# Tuning a minibinder against a DUF2513 domain-containing protein

The target is a DUF2513 domain-containing protein from Gammaproteobacteria.

Target sequence: MEKFNRLVALLFGTLYEEFPVPHRLDAARFLEKVIDERDEEGAFNFSEYFESTVKWLETAGYVWVVNDYTTLDGYDIEVVLSEKGLEALRQVPSSLEGSESLGERFASFAKSRTSEALSTLISIAIGSTITGATSS

Starting binder: SPAAERRRIRRLLRRVAELQRDAQALLRAVFAWPDSGDFGGTPEDEATFQSDNRSVRRFAVALAATRHFLEAGESADAERILQLVRRAIRRQAQ

Predicted complex (target, then binder):
């Protein structure tokens, strides 16, 4: 979950900053931000993790995938926030201090990688999708 | 020294370029890509193609990230990643 939360936070921060223009996400650039240099297996398998994460977000309705392509220079995927994704990121949760939206907090994390309670922020943004509907 | 580290980074970048060429050769040799609108293979051929395509993507991303580490001067684990990629490319070419 920690790698998932970090990757999603970086994705949302990047896409929020670029909205409404689709952004060409470079898997290798995300690899260096998400995977510890000493995690050789994580680095080697990252393309599958990256693609799976983005496509999961699309299936959950938070992003739209415009294109993807494999080249000798890597794997790129062109993505834009959906309406649901933008709405989730425009939230200003009362449970957190300050007036920044989730999108602004993720964008700040993406730029500086400052320590944040990413599990809390991700839970607010997409937690209803992860936990599902309450059964009755 | 700074000069010695720059020489090491240049050597590792040449190794990255060599492996990128091997991955391209693997793509051309293993996939046997049709030039224009060719027929689909058997289900076994399709599964092999999808598996090989995922492997080439994995090599490409790992090599690109290694290049970025080296260009940033962060070479600490670059050689270990290159060794993994080299072994994987050779295994795929068998």
């Amino acid at each position: 979950m920690e790698k998932f939360n970090r990757l999603v936070a970086l994705l949302f921060g990047t896409l929020y900053e670029e909205f409404p223009v689709p952004h060409r996400l470079d898997a290798a650039r995300f690899l260096e931000k998400v995977i510890d240099e000493r995690d050789e297996e994580g680095a080697f398998n990252f393309s599958e993790y990256f693609e799976s994460t983005v496509k999961w977000l699309e299936t959950a309705g938070y992003v739209w995938v415009v294109n993807d392509y494999t080249t000798l220079d890597g794997y790129d995927i062109e993505v834009v926030l959906s309406e649901k994704g933008l709405e989730a990121l425009r939230q200003v949760p009362s449970s957190l201090e300050g007036s920044e939206s989730l999108g602004e907090r993720f964008a700040s994390f993406a730029k500086s990688r400052t320590s944040e309670a990413l599990s809390t922020l991700i839970s607010i943004a997409i937690g209803s999708t992860i936990t599902g509907a309450t059964s009755s | 020294s700074p000069a010695a580290e720059r020489r090491r980074i240049r050597r590792l970048l040449r190794r990255v370029a060599e492996l990128q060429r091997d991955a391209q050769a693997l793509l051309r040799a293993v996939f046997a890509w049709p030039d224009s609108g060719d027929f689909g293979g058997t289900p076994e051929d399709e599964a092999t193609f999808q598996s090989d395509n995922r492997s080439v993507r994995r090599f490409a991303v790992a090599l690109a990230a290694t290049r970025h580490f080296l260009e940033a001067g962060e070479s600490a684990d670059a050689e270990r990643i290159l060794q993994l990629v080299r072994r994987a490319i050779r295994r795929q070419a068998q």

Nothing here is measured in the lab: all structures and effects on binding are a model's predictions.

## 1. L84A

The starting binder is our first incumbent, the design to beat. Its L84, on helix 3, rests against target E40. Does predicted binding drop with L84A?

Yes, it drops, so leucine stays. The model cannot place the variant reliably, leaving no new contacts to inspect. Alanine probably removes nonpolar surface that helps seat this helix.

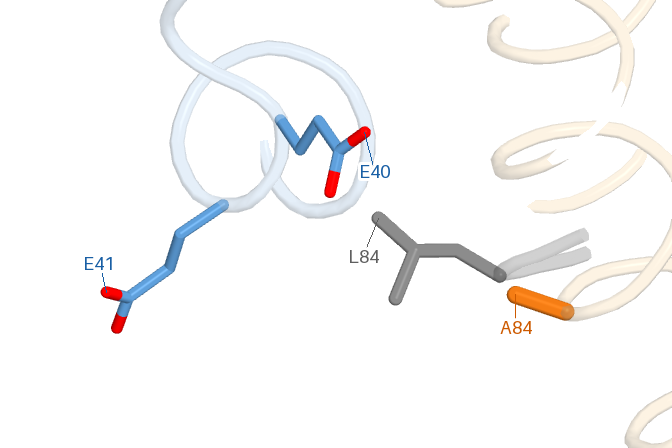
L84A beside target E40 and E41, with the old side chain gray, the new one orange and target residues blue. Only one of the repeated predictions is pictured each time, with dashes for its possible hydrogen bonds; the text follows the consensus of the predictions, so the two can differ.

## 2. R58L and V61F

On binder helix 2, R58 touches target F44 and forms a salt bridge with E48, while V61 nestles among target A27, S47, G74 and Y75. Do R58L and V61F together compromise binding?

Yes, they are predicted to, and neither is kept. The variant's position on the target is uncertain. Losing the charge pair or crowding the valine's site could be responsible, but this step cannot separate the two.

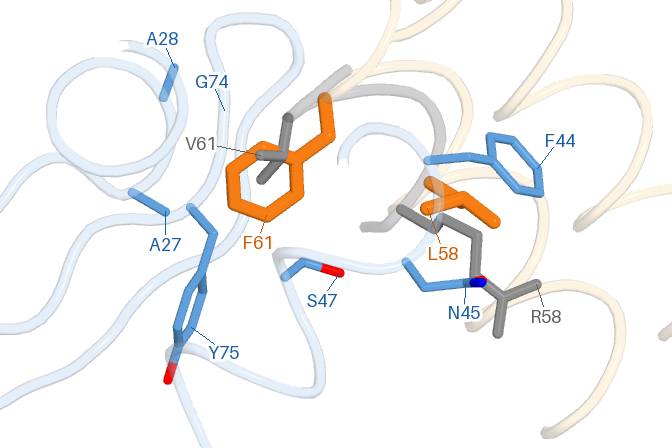
V61F and R58L laid onto the earlier design's pose, with target A27, A28, F44, N45, S47, G74 and Y75.

## 3. F69R and E74R

Binder F69, on helix 2, lies against target L31 and E32. In the following loop, binder E74 sits near the similarly charged target E37. What impact do F69R and E74R have on binding strength?

Predicted strength increases greatly, and this variant becomes the incumbent. R69 contacts target E32 and E37 and hydrogen bonds to the backbone of I35, while R74 forms a salt bridge with target E37. This acidic patch plausibly prefers a more positive partner, though neither mutation can take the credit alone.

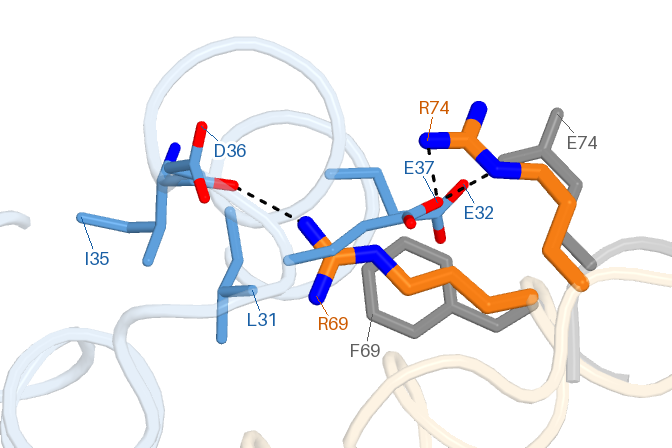
F69R and E74R with target L31, E32, I35, D36 and E37.

## 4. R80Q

R80, on binder helix 3, lies along target E40 and makes a salt bridge with it. How might R80Q affect recognition of the target?

Modelled recognition looks essentially the same, and the incumbent keeps R80. Glutamine still touches E40 without the salt bridge, and binder R69 loses its contact with target E32. The charge pair seems to add little, perhaps because water competes for both partners.

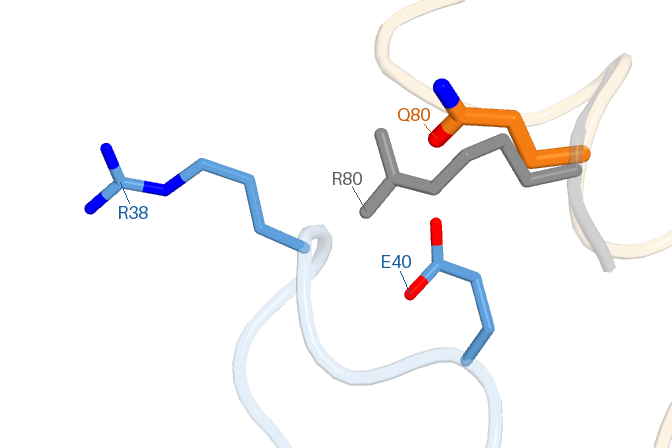
R80Q with target R38 and E40.

## 5. F59I and A64L

On binder helix 2, F59 leans on target F44, and A64 only grazes target A28 and D73. Is combining F59I and A64L expected to enhance or reduce affinity?

It is expected to do neither, so the incumbent stands. L64 now meets target A28 and D73, and binder A62 reaches F44 as I59 lets go. Binder R69 gains polar bonds to target E32 and E37, but binder A60 and V61 lose target G74, and V61 also loses target A28. The gains and losses may cancel.

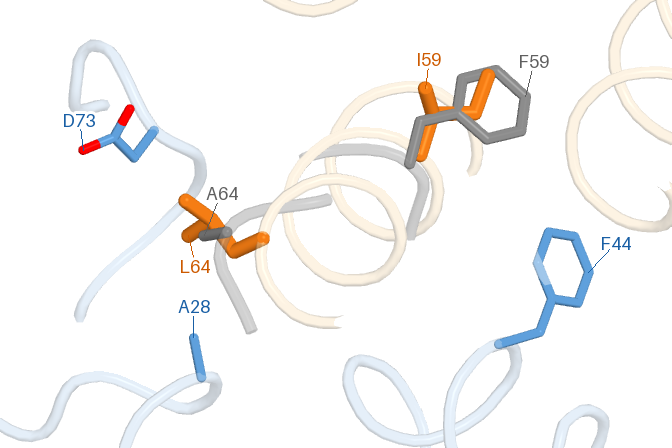
A64L and F59I with target A28, F44 and D73.

## 6. F59I

Now F59I comes alone, removing the binder ring that touches target F44. Is it deleterious to binding?

No, it is predicted to be neutral, and it is not carried forward. Again I59 has no lasting contact with the target, while binder A62 picks up F44. Comparison with the previous step suggests that A64L also has little net effect.

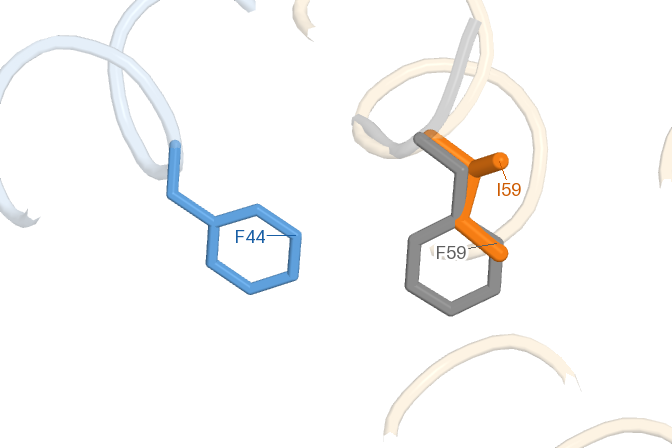
F59I with target F44.

## 7. F59S

F59S trades the same ring beside target F44 for a small polar side chain. Does binding fall?

No, computed binding holds steady, and the incumbent is unchanged. S59 just brushes F44, binder A62 again contacts it, and binder R69 loses touch with target E32. With aromatic, branched and polar residues faring alike, position 59 appears to contribute little.

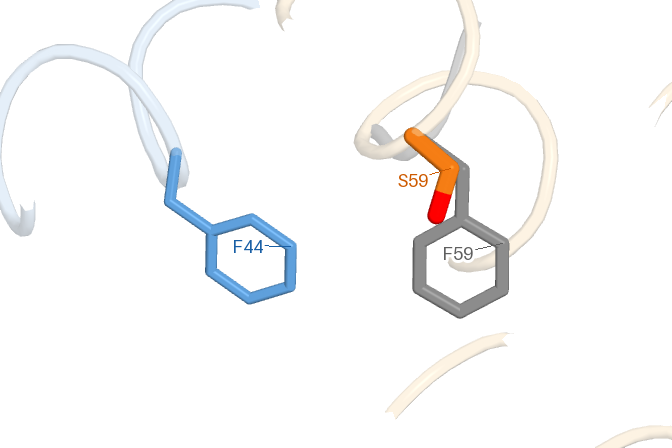
F59S with target F44.

## 8. A65W

A65, on binder helix 2, fits against target A28 and L31. Does A65W compromise binding relative to the incumbent?

Yes, predicted binding is weaker, so alanine remains. W65 reaches target L31, E32 and A43, and binder R69 gains a salt bridge with target E37. However, binder H68 and R69 both lose target E32, including the histidine's hydrogen bond. The bulky indole probably displaces its neighbours.

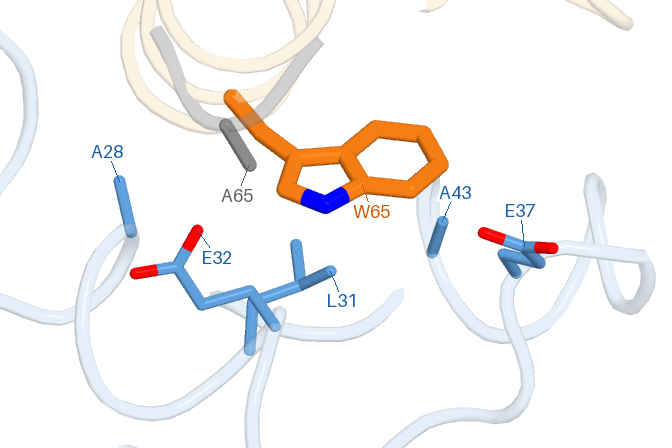
A65W with target A28, L31, E32, E37 and A43.

## 9. A60L

A60, also on binder helix 2, touches G74 in a target loop. What does A60L do to binding strength?

Computed strength increases, and A60L joins the incumbent. The leucine only skims target T70 through G74, so its own contacts hardly explain the gain. Elsewhere, binder Q24 gains a hydrogen bond to the backbone of target L72, and binder R54 pairs with target E51 while nearing the like-charged K55. A subtle adjustment in fit may be responsible.

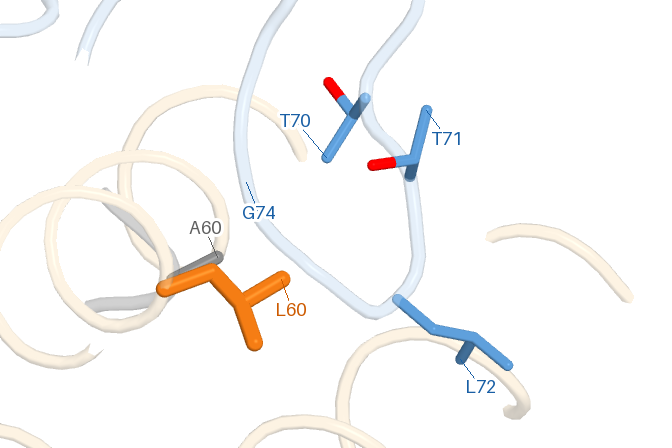
A60L with target T70, T71, L72 and G74.

## 10. R74A

The binder's loop residue R74 contacts target E37 and forms a salt bridge with it. How would you expect R74A to affect recognition?

Predicted recognition is about the same, and R74 stays. Alanine scarcely reaches E37, binder R69 gains a hydrogen bond to the backbone of target E32, and binder R57 loses its packing against target T70. This suggests that step 3 owes more to removing the glutamate, adding R69, or both, than to the R74 salt bridge.

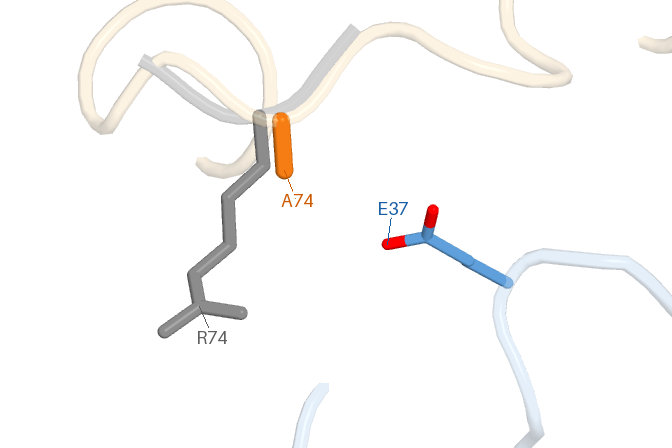
R74A with target E37.

## 11. R57F and V61Y

R57, on binder helix 2, touches target S47, T70 and Y75, hydrogen bonds to T70 and forms a salt bridge with E51. Binder V61 sits among target A27, A28, S47, G74 and Y75. Should R57F with V61Y enhance or reduce affinity?

The pair is expected to reduce it sharply and is set aside. No dependable bound arrangement emerges. Phenylalanine cannot make arginine's polar bonds, and tyrosine may overfill the valine's site, so either could be at fault.

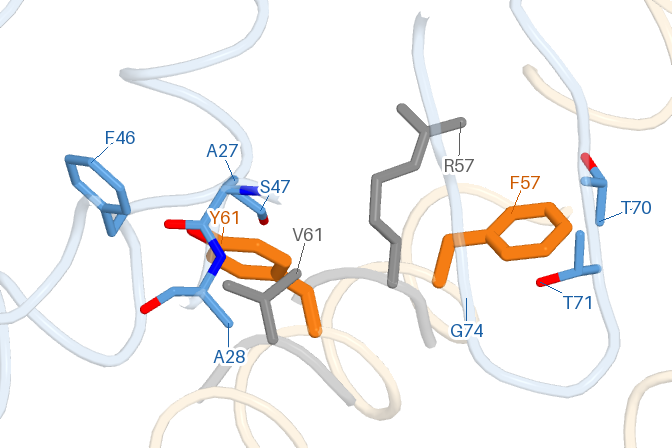
V61Y and R57F with target A27, A28, F46, S47, T70, T71 and G74.

## 12. N53L

N53, on binder helix 2, hydrogen bonds to T70 on a target strand. Is N53L deleterious to binding?

No, it is predicted to be advantageous, and it enters the incumbent. L53 lies against T70, binder R28 reaches target L72, and binder R54 is no longer close to target K55. Threonine has a methyl group as well as a hydroxyl, and nonpolar contact with it may be worth more than a hydrogen bond that water could supply.

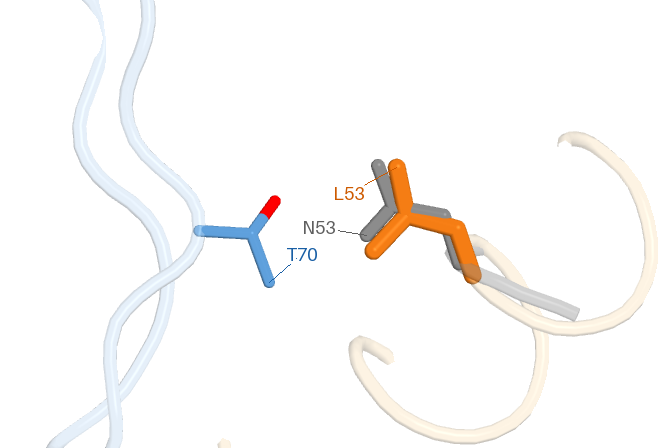
N53L with target T70.

## 13. L84N

In the incumbent, L84 on helix 3 touches both target E40 and F44. Does binding drop with L84N?

Yes, predicted binding drops steeply, and leucine is retained. The model finds no trustworthy placement for the variant. Asparagine is close to leucine in size but polar, so together with L84A this suggests that the position needs both bulk and hydrophobic character.

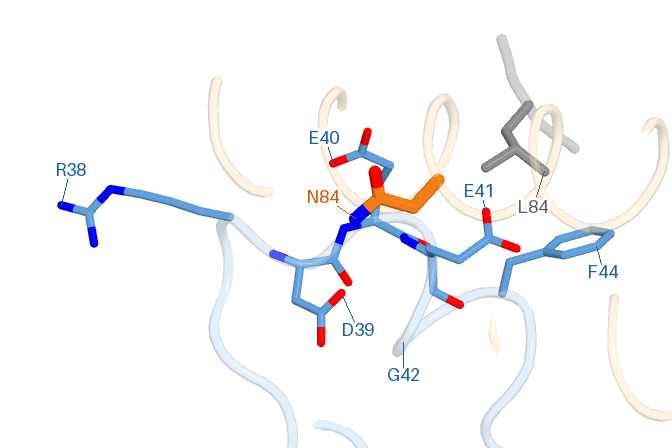
L84N laid onto the earlier design's pose, with target R38, D39, E40, E41, G42 and F44.

## 14. V61M and A76E

Binder V61 occupies its niche among target A27, A28, S47, G74 and Y75, while the binder's loop residue A76 touches target E37. Do V61M and A76E compromise binding?

Yes, severely, according to the prediction, and both are dropped. With the complex poorly defined, the cause remains open. Methionine may be too long for the niche, and glutamate may be repelled by E37.

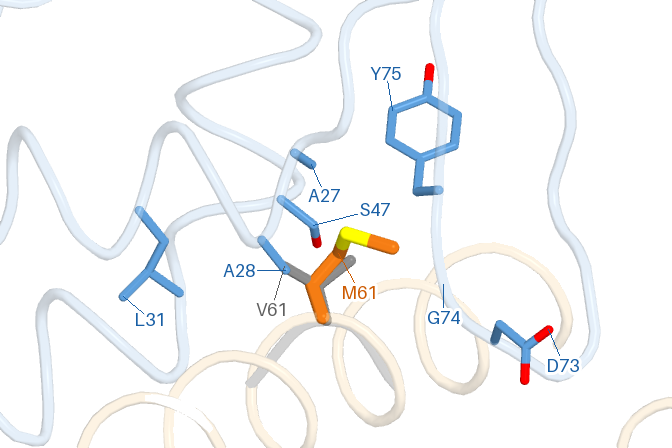
V61M laid onto the earlier design's pose, with target A27, A28, L31, S47, D73, G74 and Y75.

## 15. L60F

Binder L60 makes only glancing contact with target T71, L72 and G74. What is the impact of L60F on binding strength?

Modelled strength decreases, so L60 stays. The ring settles against target L72, and binder L84 gains target E41. On binder helix 1, however, Q24 loses its hydrogen bond to the L72 backbone, and L27 loses target T70 and T71. The ring may hold that helix off the target in a way leucine does not.

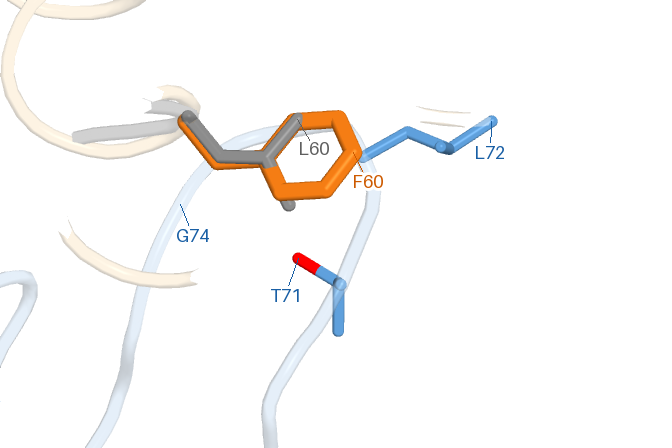
L60F with target T71, L72 and G74.

## 16. R58E

Binder R58 runs alongside target F44 and N45 and forms a salt bridge with E48. What happens to recognition with R58E?

Predicted recognition suffers badly, and arginine is kept. E58 touches target F44, N45 and S47 and hydrogen bonds to the backbone of F46, S47 and E48, but it also puts negative charge beside E48. Binder L27, R28 and R57 lose contacts too. Turning attraction into repulsion probably outweighs the new hydrogen bonds.

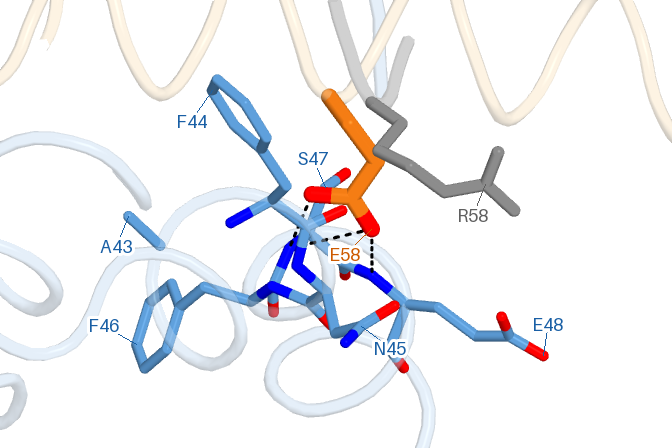
R58E with target A43, F44, N45, F46, S47 and E48.

## 17. R54N

R54, on binder helix 2, now only brushes target S47, E48 and E51. Is R54N expected to raise or lower affinity?

It is expected to lower it greatly, so the incumbent holds. The variant cannot be positioned with confidence, and arginine's faint contacts do not explain so large a loss. Its positive charge may attract target E48 and E51 from a distance, and asparagine is also less favorable in a helix.

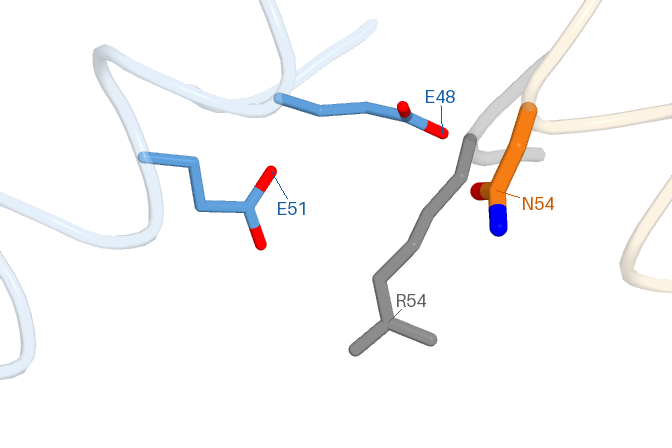
R54N with target E48 and E51.

## 18. H68R and A88S

H68, on binder helix 2, touches target R29 and E32 and hydrogen bonds to E32. A88, on binder helix 3, meets target F44. Are H68R and A88S together deleterious?

Yes, they are predicted to harm binding, and neither is adopted. S88 still meets F44, and R68 touches E32 but loses the hydrogen bond and the R29 contact. Binder R57 and R69 gain salt bridges to target D68 and E32, while binder Q24 and L27 lose contacts around target L72. Those losses may dominate, but neither mutation is tested alone.

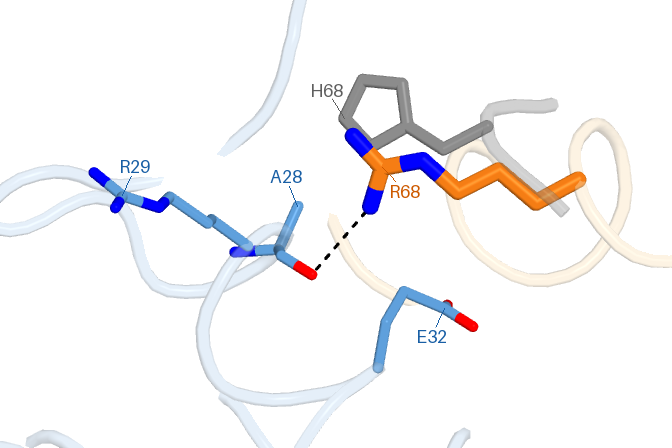
H68R with target A28, R29 and E32.

## What this target wants from a binder

The best design carries N53L, A60L, F69R and E74R. It is predicted to bind far better than the start, and its interface is modelled with confidence.

Final binder: SPAAERRRIRRLLRRVAELQRDAQALLRAVFAWPDSGDFGGTPEDEATFQSDLRSVRRFLVALAATRHRLEAGRSADAERILQLVRRAIRRQAQ

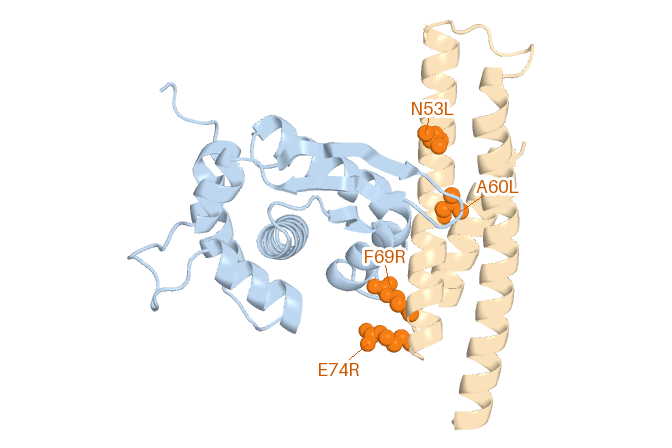
The whole final complex, with the target pale blue, the binder pale orange and side chains that differ from the start as orange spheres.

The predictions favor positive charge facing the target's acidic surface, most clearly arginine at binder positions 54 and 58, near target E48 and E51. Near target E32 and E37, they favor binder R69 combined with either arginine or alanine at 74. Not every visible contact matters: the salt bridges of binder R74 and R80 and the ring of F59 each appear dispensable.

They also favor medium-sized hydrophobic side chains, with leucine at binder position 53 against target T70, at 60 beside the target's L72 loop, and at 84 against target E40 and F44. Small alanine suits binder position 65. Binder R57, V61, H68, A76 and A88 are sensible to keep, although the evidence comes only from paired mutations; every pair that enlarges V61 fares worse.

The predictions argue against acidic residues facing the target's glutamates, large rings at binder positions 60 and 65, and a small or polar residue at 84. New contacts offer no assurance of better predicted binding when they cost neighbouring residues their own.